Biochemist: How does a nanobody grip a greasy, aromatic patch on helices fringed with charged, mostly acidic side chains? That is the problem this site on protein S100-B poses.

The target sequence is: MSELEKAMIAIIEAFHQYSGKEGDKHKLKKSELKELINNELSHFLGEIKDQETVDKVMEALDCDGDAECDFQEFVAFIAMVTAACHEFFEQE

The starting nanobody is: QLQLVESGGGLVQAGGSMRLSCAASRNIRLYSTGWHRQAPGKQRELVAKILNAFLRYADSVKGRFTISRDNTKNTVYLQMNSLKVEDTAVYYCAAVDVLTLNRYWGQGTQVTVSS

Computed backbone of the complex, before any changes:
């Protein structure tokens, strides 16, 4: 299994780990998304301490308006964060 | 719409120091923020940028300039030390929304380094 494939599996496992805690096991609610970001993405996004920031992230990702994030929306979020950080690795 | 306003520019002697500030009109927590500069007759170039744990500096300013930000004040700083005449430029604050990748610019502040 390649390093890229391992990374994609890690994305899937992170979603599953946090979405399965309450309610709909296939979606992340705001509290689960905040926990995921703070535990798994703190170097990329910093620690989220305020409700306004959580609300902004969920609003940006919640394409169907149910106030929860499905896996497709989560992958899009990971892609956008990765793209934003990629600029720090660009060669001159 | 994010608004960015630079301040702190002016005239300084070579070897001197200056600190630029960039005030944002709203919370910048989910923005990659930084500074670019444009000297007369040259293209705008990256000086420094910051997104949480990630930092990048142009080679020409490494060791002399330090970018930082205060998320509670929605402000980005550029501390410029050991200034050289070739640092003379208009300095622009920039921000990129992490969620949309839209880019925003300030109006710029002039920095002039005299020998």

Structural biologist: It has to cover the hydrophobic surface while accommodating those charges. All structures and binding effects here are computed predictions, not experimental findings. Numbering runs sequentially along each chain, without an antibody scheme.

Biochemist: Is the R29H mutant going to bind worse than the starting design?

Structural biologist: No, it is predicted to bind about equally. In CDR1, Arg29 hydrogen-bonds to the target's Glu47 backbone. Histidine instead bonds to the target's Leu45 backbone and rests against Ile48 and Thr53, apparently an even trade. The starting design remains the running best.

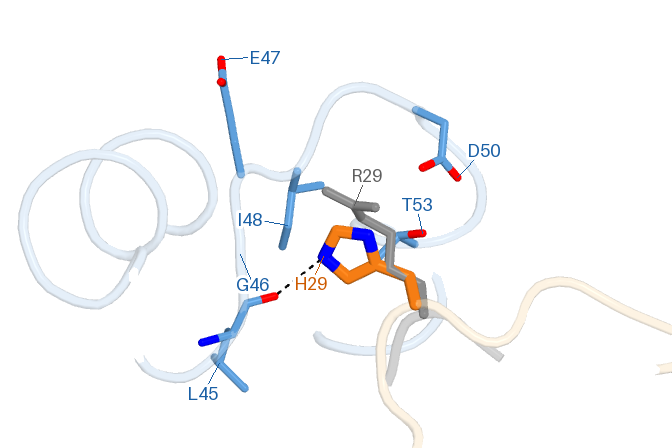
R29H beside target Leu45, Glu47, Ile48 and Thr53, with the old side chain gray, the new one orange and target residues blue. In every panel, a dashed line is a polar contact in that particular model; the text goes by what most predictions agree on, which may be fewer bonds.

Biochemist: N52G/F54Y, in CDR2: good idea or bad idea for binding?

Structural biologist: Good idea; predicted affinity rises. Asn52 bonds to the backbone of target Phe44 and Leu45, whereas glycine only grazes them. Tyr54 keeps the aromatic contacts with target Phe44, Phe88 and Phe89, exchanging Cys85 for His43. Neither mutation can take sole credit, and both enter the running best.

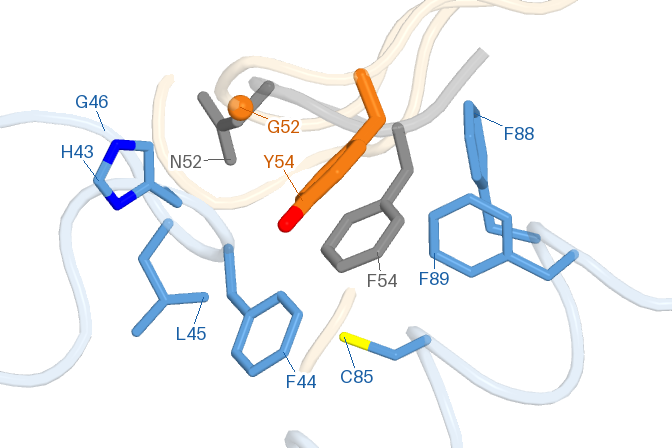
N52G/F54Y with target His43, Phe44, Leu45, Phe88 and Phe89.

Biochemist: Does L30V/G52A cost anything in binding?

Structural biologist: Yes, the predicted loss is large. Leu30 in CDR1 spans target Thr53, Lys56 and Val57, but the shorter valine reaches only Lys56. Ala52 adds contact with target Phe44 and Leu45. Lost reach, crowding or both may be responsible.

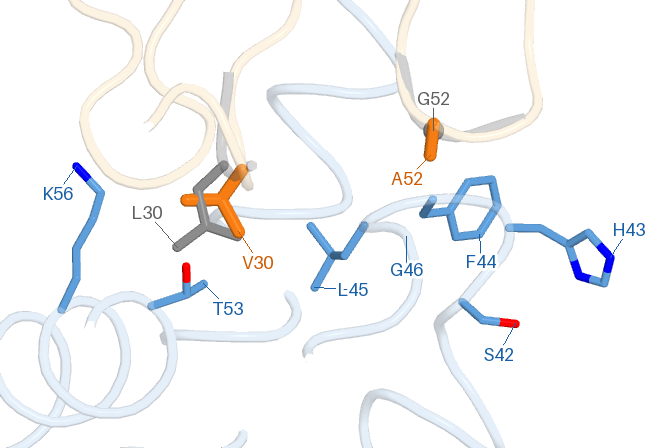
L30V/G52A with target Phe44, Leu45, Thr53 and Lys56.

Biochemist: I need a binder at least as good as the running best. Does R29K/D97P clear that bar?

Structural biologist: No, it is predicted to fall short. Lys29 keeps the salt bridge to target Asp50 but loses arginine's packing there and against Thr53. In CDR3, proline removes Asp97's salt bridge to target Lys56 and may constrain the loop. Either mutation could hurt.

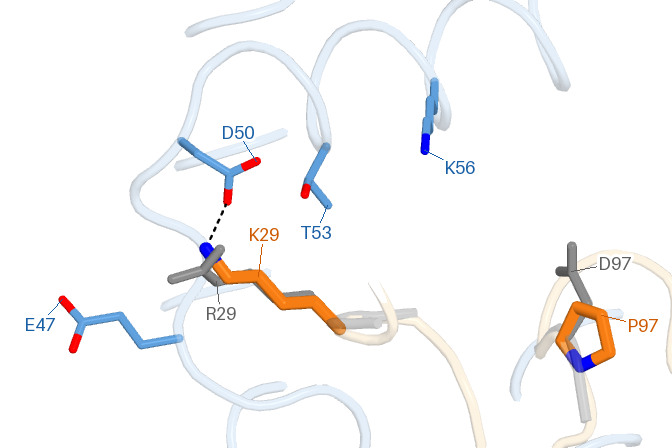
R29K/D97P with target Asp50, Thr53 and Lys56.

Biochemist: Is S32F expected to increase affinity?

Structural biologist: Yes, an increase is expected. Ser32 in CDR1 hardly reaches target Phe88, while phenylalanine lies against both Glu87 and Phe88. The added burial plausibly outweighs the hydrogen bonds that binder Arg56 loses to the target backbone. Phe32 joins the running best.

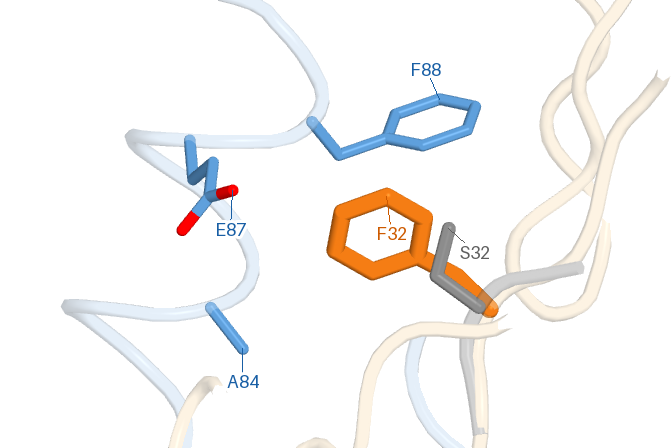
S32F with target Ala84, Glu87 and Phe88.

Biochemist: Is binding preserved in the L51I mutant?

Structural biologist: No, predicted binding is sharply reduced. Leu51 in CDR2 sits against target Cys85 and Phe88. The mutant cannot be placed reliably on the target, so there are no new contacts to interpret. Isoleucine's branching next to the backbone may fit poorly here.

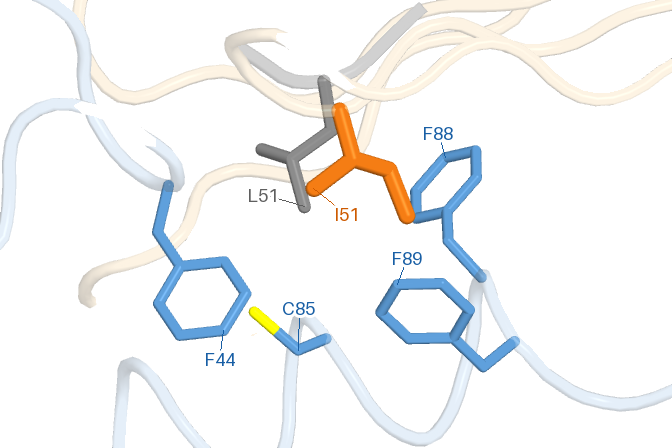
L51I with target Phe44, Cys85, Phe88 and Phe89.

Biochemist: Will G52T bind worse?

Structural biologist: Yes, worse, by prediction. Where glycine makes only glancing contact, threonine bonds to the target's His43 backbone and meets Phe44 and Leu45. Other contacts disappear, including binder Leu51 with target Cys85. I infer that a side chain here disturbs the surrounding fit.

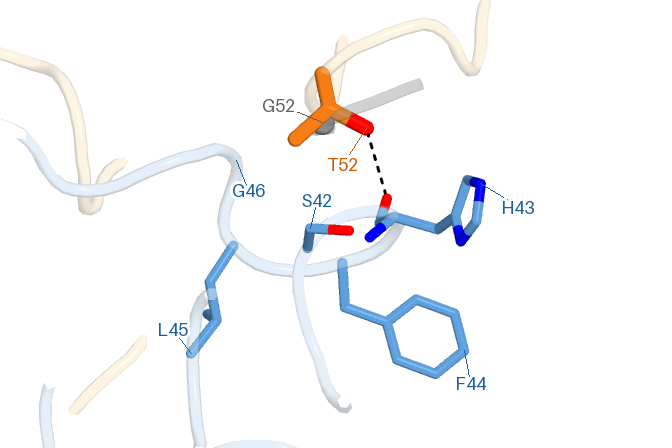
G52T with target His43, Phe44 and Leu45.

Biochemist: Is F32S/V96I a good idea or a bad one?

Structural biologist: A bad one; modelled binding drops. Ile96 in CDR3 leans on target Glu87, which valine only brushes, but Ser32 gives up the ring's packing against target Glu87 and Phe88. Undoing that earlier gain probably matters, though isoleucine's own effect is unresolved.

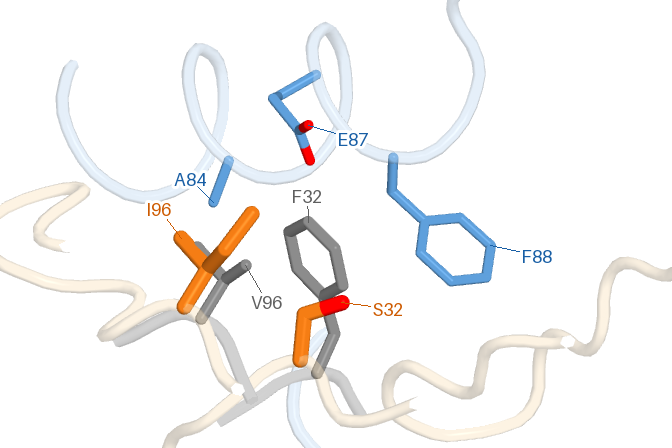
F32S/V96I with target Ala84, Glu87 and Phe88.

Biochemist: Is there a binding cost to N27R/K49V?

Structural biologist: Yes, a severe one is predicted. Asn27 in CDR1 hydrogen-bonds to target Asp50 and Thr53, while Lys49 in CDR2 lies against target Phe88 and bonds to its backbone. Valine's side chain cannot make that bond, and arginine is much longer than asparagine. With no dependable placement for the mutant, the cause stays uncertain.

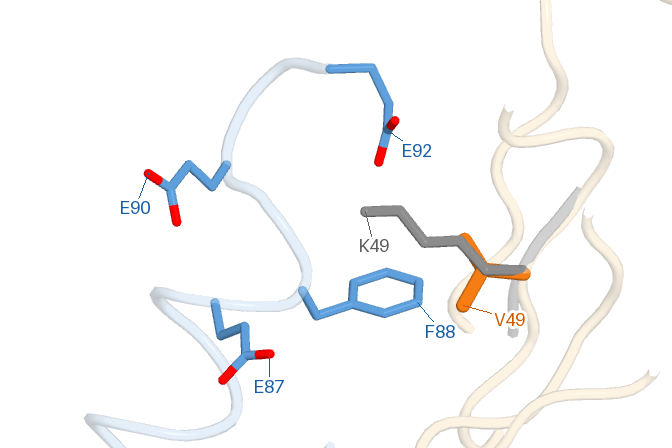
K49V from the N27R/K49V mutant, laid onto the earlier design's pose, with target Glu87, Phe88, Glu90 and Glu92.

Biochemist: Does L51F/Y54H at least equal the running best?

Structural biologist: Yes, it roughly matches it in the predictions, without replacing it. Phe51 keeps leucine's partners and adds target Phe44, Leu45 and Ala84. His54 loses tyrosine's contact with target His43, and binder Asp97 loses its salt bridge to target Lys56. The gains and losses may cancel.

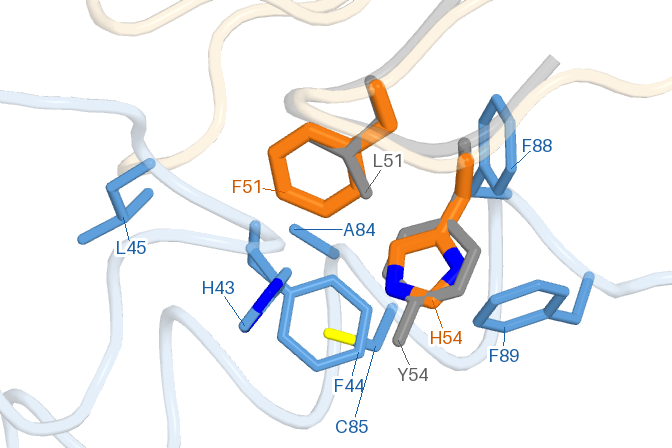
L51F/Y54H with target His43, Phe44, Leu45, Ala84 and Phe88.

Biochemist: Should I expect higher affinity from K49E?

Structural biologist: No, expect a large decrease. Glutamate cannot donate lysine's hydrogen bond to the target's Phe88 backbone, and it puts negative charge near target Glu87, Glu90 and Glu92. Repulsion is plausible, although no trustworthy complex emerges to show it.

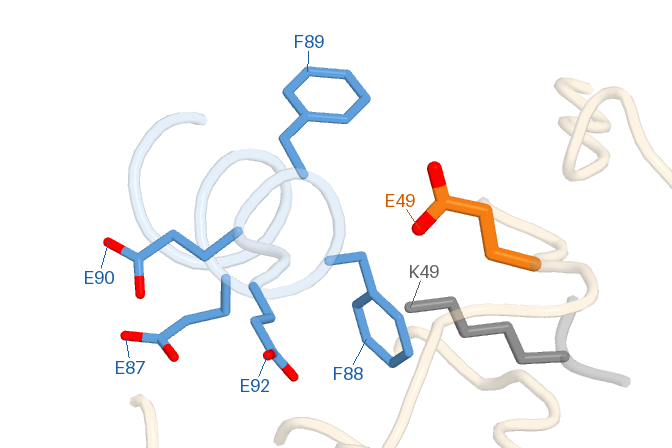
K49E with target Glu87, Phe88, Glu90 and Glu92.

Biochemist: Does V96H/R103H preserve binding?

Structural biologist: No, computed binding is reduced. Both CDR3 histidines hydrogen-bond to target Glu87, replacing Val96's faint contact and Arg103's salt bridge. Histidine is mostly neutral, so these bonds may be a poor substitute for a charge pair, though the two mutations are not separated.

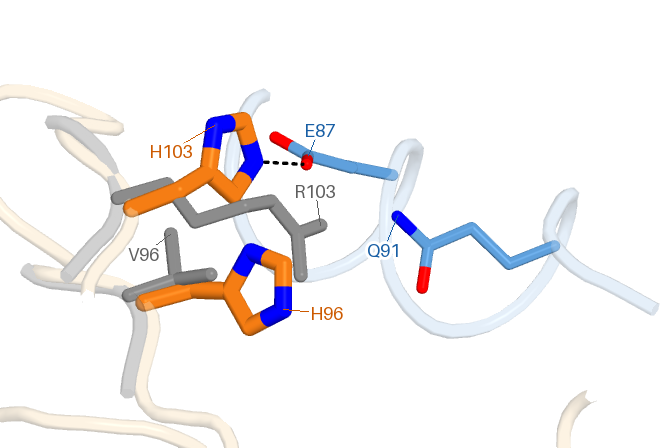
V96H/R103H with target Glu87 and Gln91.

Biochemist: Is Y54F going to weaken binding?

Structural biologist: No, the prediction is about level. Either ring touches target His43, Phe44, Phe88 and Phe89, so the hydroxyl seems dispensable. That suggests N52G drives the earlier paired gain. Tyr54 stays in the running best.

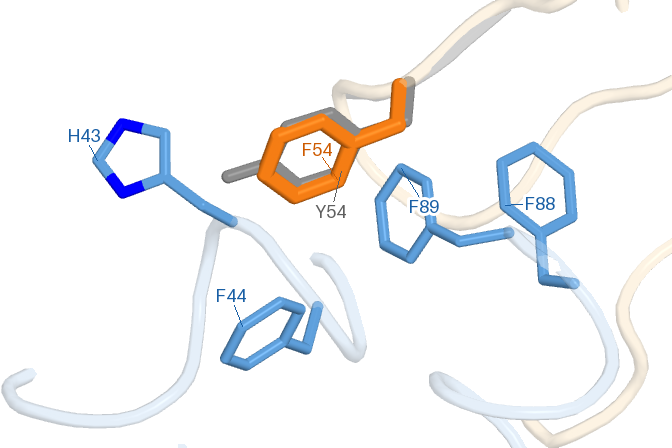
Y54F with target His43, Phe44, Phe88 and Phe89.

Biochemist: What about L101V, in CDR3: good or bad for binding?

Structural biologist: Bad; predicted binding falls. Leucine covers target Ala83 and Ala84, whereas valine touches Ala83 and Glu87. The shorter side chain may leave Ala84 less well covered. Binder Arg26 also comes near target Lys56, a like charge.

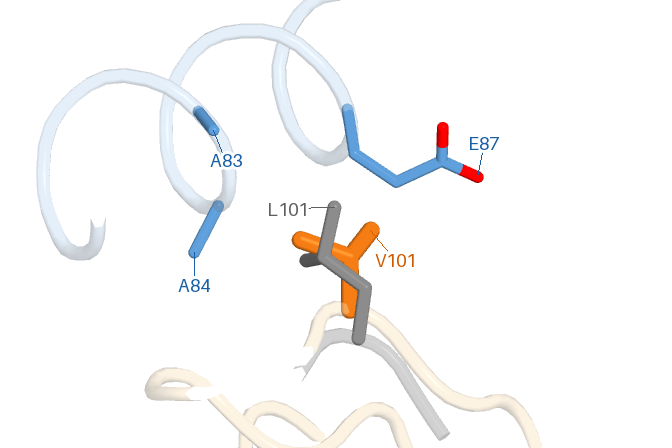
L101V with target Ala83, Ala84 and Glu87.

Biochemist: Does L101R cost any binding?

Structural biologist: No, it is predicted to gain, and Arg101 joins the running best. Arginine keeps leucine's contacts with target Ala83 and Ala84, and binder Asn27 gains a hydrogen bond to target Glu52. Positive charge may suit this acidic target, but Arg101 shows no salt bridge, so its own contacts don't explain the gain.

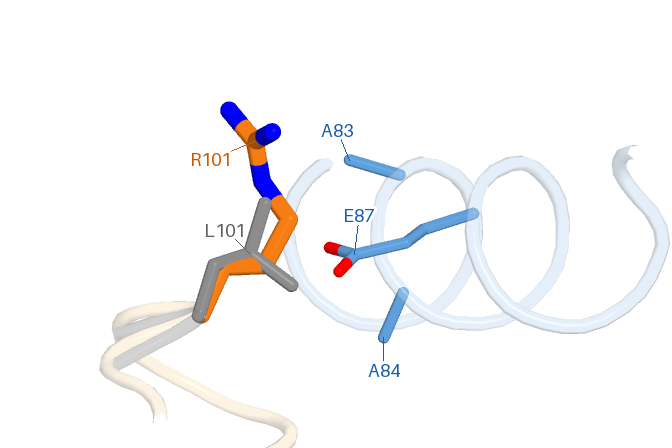
L101R with target Ala83, Ala84 and Glu87.

Biochemist: Is R29Q/R101K at least as good as that running best?

Structural biologist: No, its predicted binding falls short. Gln29 trades the salt bridge with target Asp50 for backbone bonds to target Leu45, Gly46 and Glu47 and contact with Ile48. Lys101 leaves the two alanines for target Glu87, and binder Asn27 loses its bonds to target Asp50 and Glu52. Either mutation could be responsible.

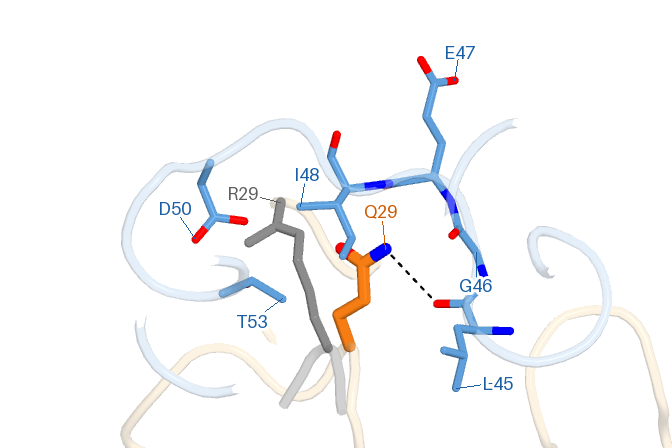
R29Q from the R29Q/R101K mutant, with target Leu45, Gly46, Glu47, Ile48 and Asp50.

Biochemist: Is R101G expected to raise affinity?

Structural biologist: No, a decrease is expected. Glycine gives up arginine's hold on target Ala83 and Ala84 and makes no lasting contact, while binder Leu30 loses touch with target Lys56. This supports a need for reach at binder position 101.

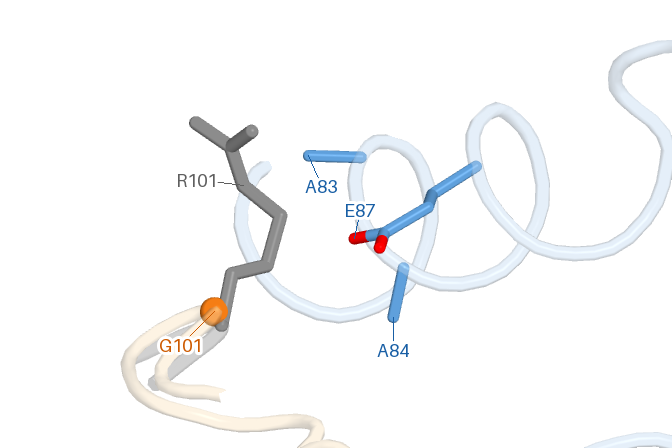
R101G with target Ala83, Ala84 and Glu87.

Biochemist: Is binding preserved with A53G?

Structural biologist: No, it is predicted to weaken. This CDR2 residue keeps its backbone-to-backbone hydrogen bond with target His43 but no longer packs against it, and binder Asn27 loses its bond to target Glu52. Alanine's methyl probably contributes burial and may steady the loop.

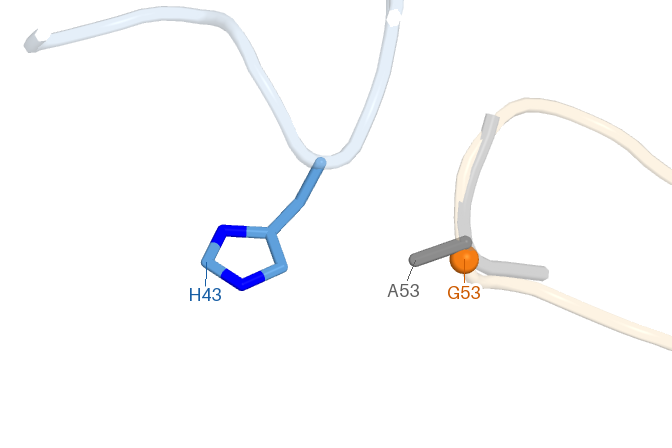
A53G with target His43.

Biochemist: Which design comes out best overall?

Structural biologist: The one carrying S32F/N52G/F54Y/L101R. It is predicted to bind far better than the starting nanobody, with a confidently modelled interface.

Its sequence is: QLQLVESGGGLVQAGGSMRLSCAASRNIRLYFTGWHRQAPGKQRELVAKILGAYLRYADSVKGRFTISRDNTKNTVYLQMNSLKVEDTAVYYCAAVDVLTRNRYWGQGTQVTVSS

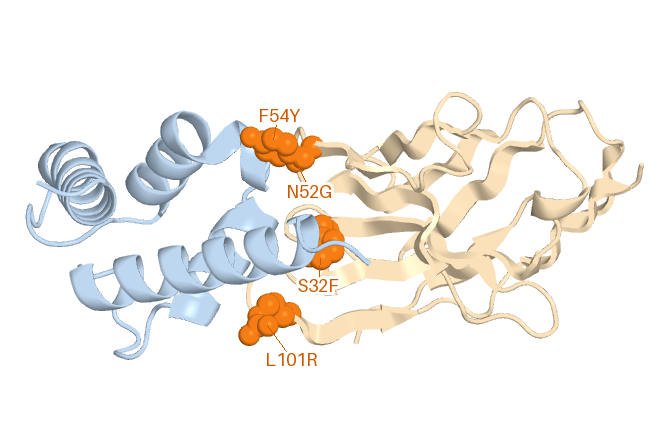
The whole final complex, with the target pale blue, the binder pale orange and the side chains changed by S32F/N52G/F54Y/L101R as orange spheres.

Biochemist: So what does this target want from a binder?

Structural biologist: The predictions favor hydrophobic cover around the target's Phe44, Phe88 and Phe89. The binder supplies it through Phe32, Leu51 and either tyrosine or phenylalanine at 54, with glycine at 52 and alanine at 53 shaping the fit. Binder Leu30, Val98 and Leu99 cover more helical surface, and position 101 does best with arginine lying across target Ala83 and Ala84.

Around that core, they favor complementary charges: binder Arg29, Lys49 and Arg103 pair with target Asp50, Glu92 and Glu87 respectively, and binder Asp97 with target Lys56. Binder Asn27 adds hydrogen bonds.

On the binder, the predictions argue most clearly against glutamate at 49 and isoleucine at 51, and also against threonine at 52, glycine at 53 and short side chains at 101. Extra contacts are no guarantee of a predicted gain when they displace existing packing or salt bridges.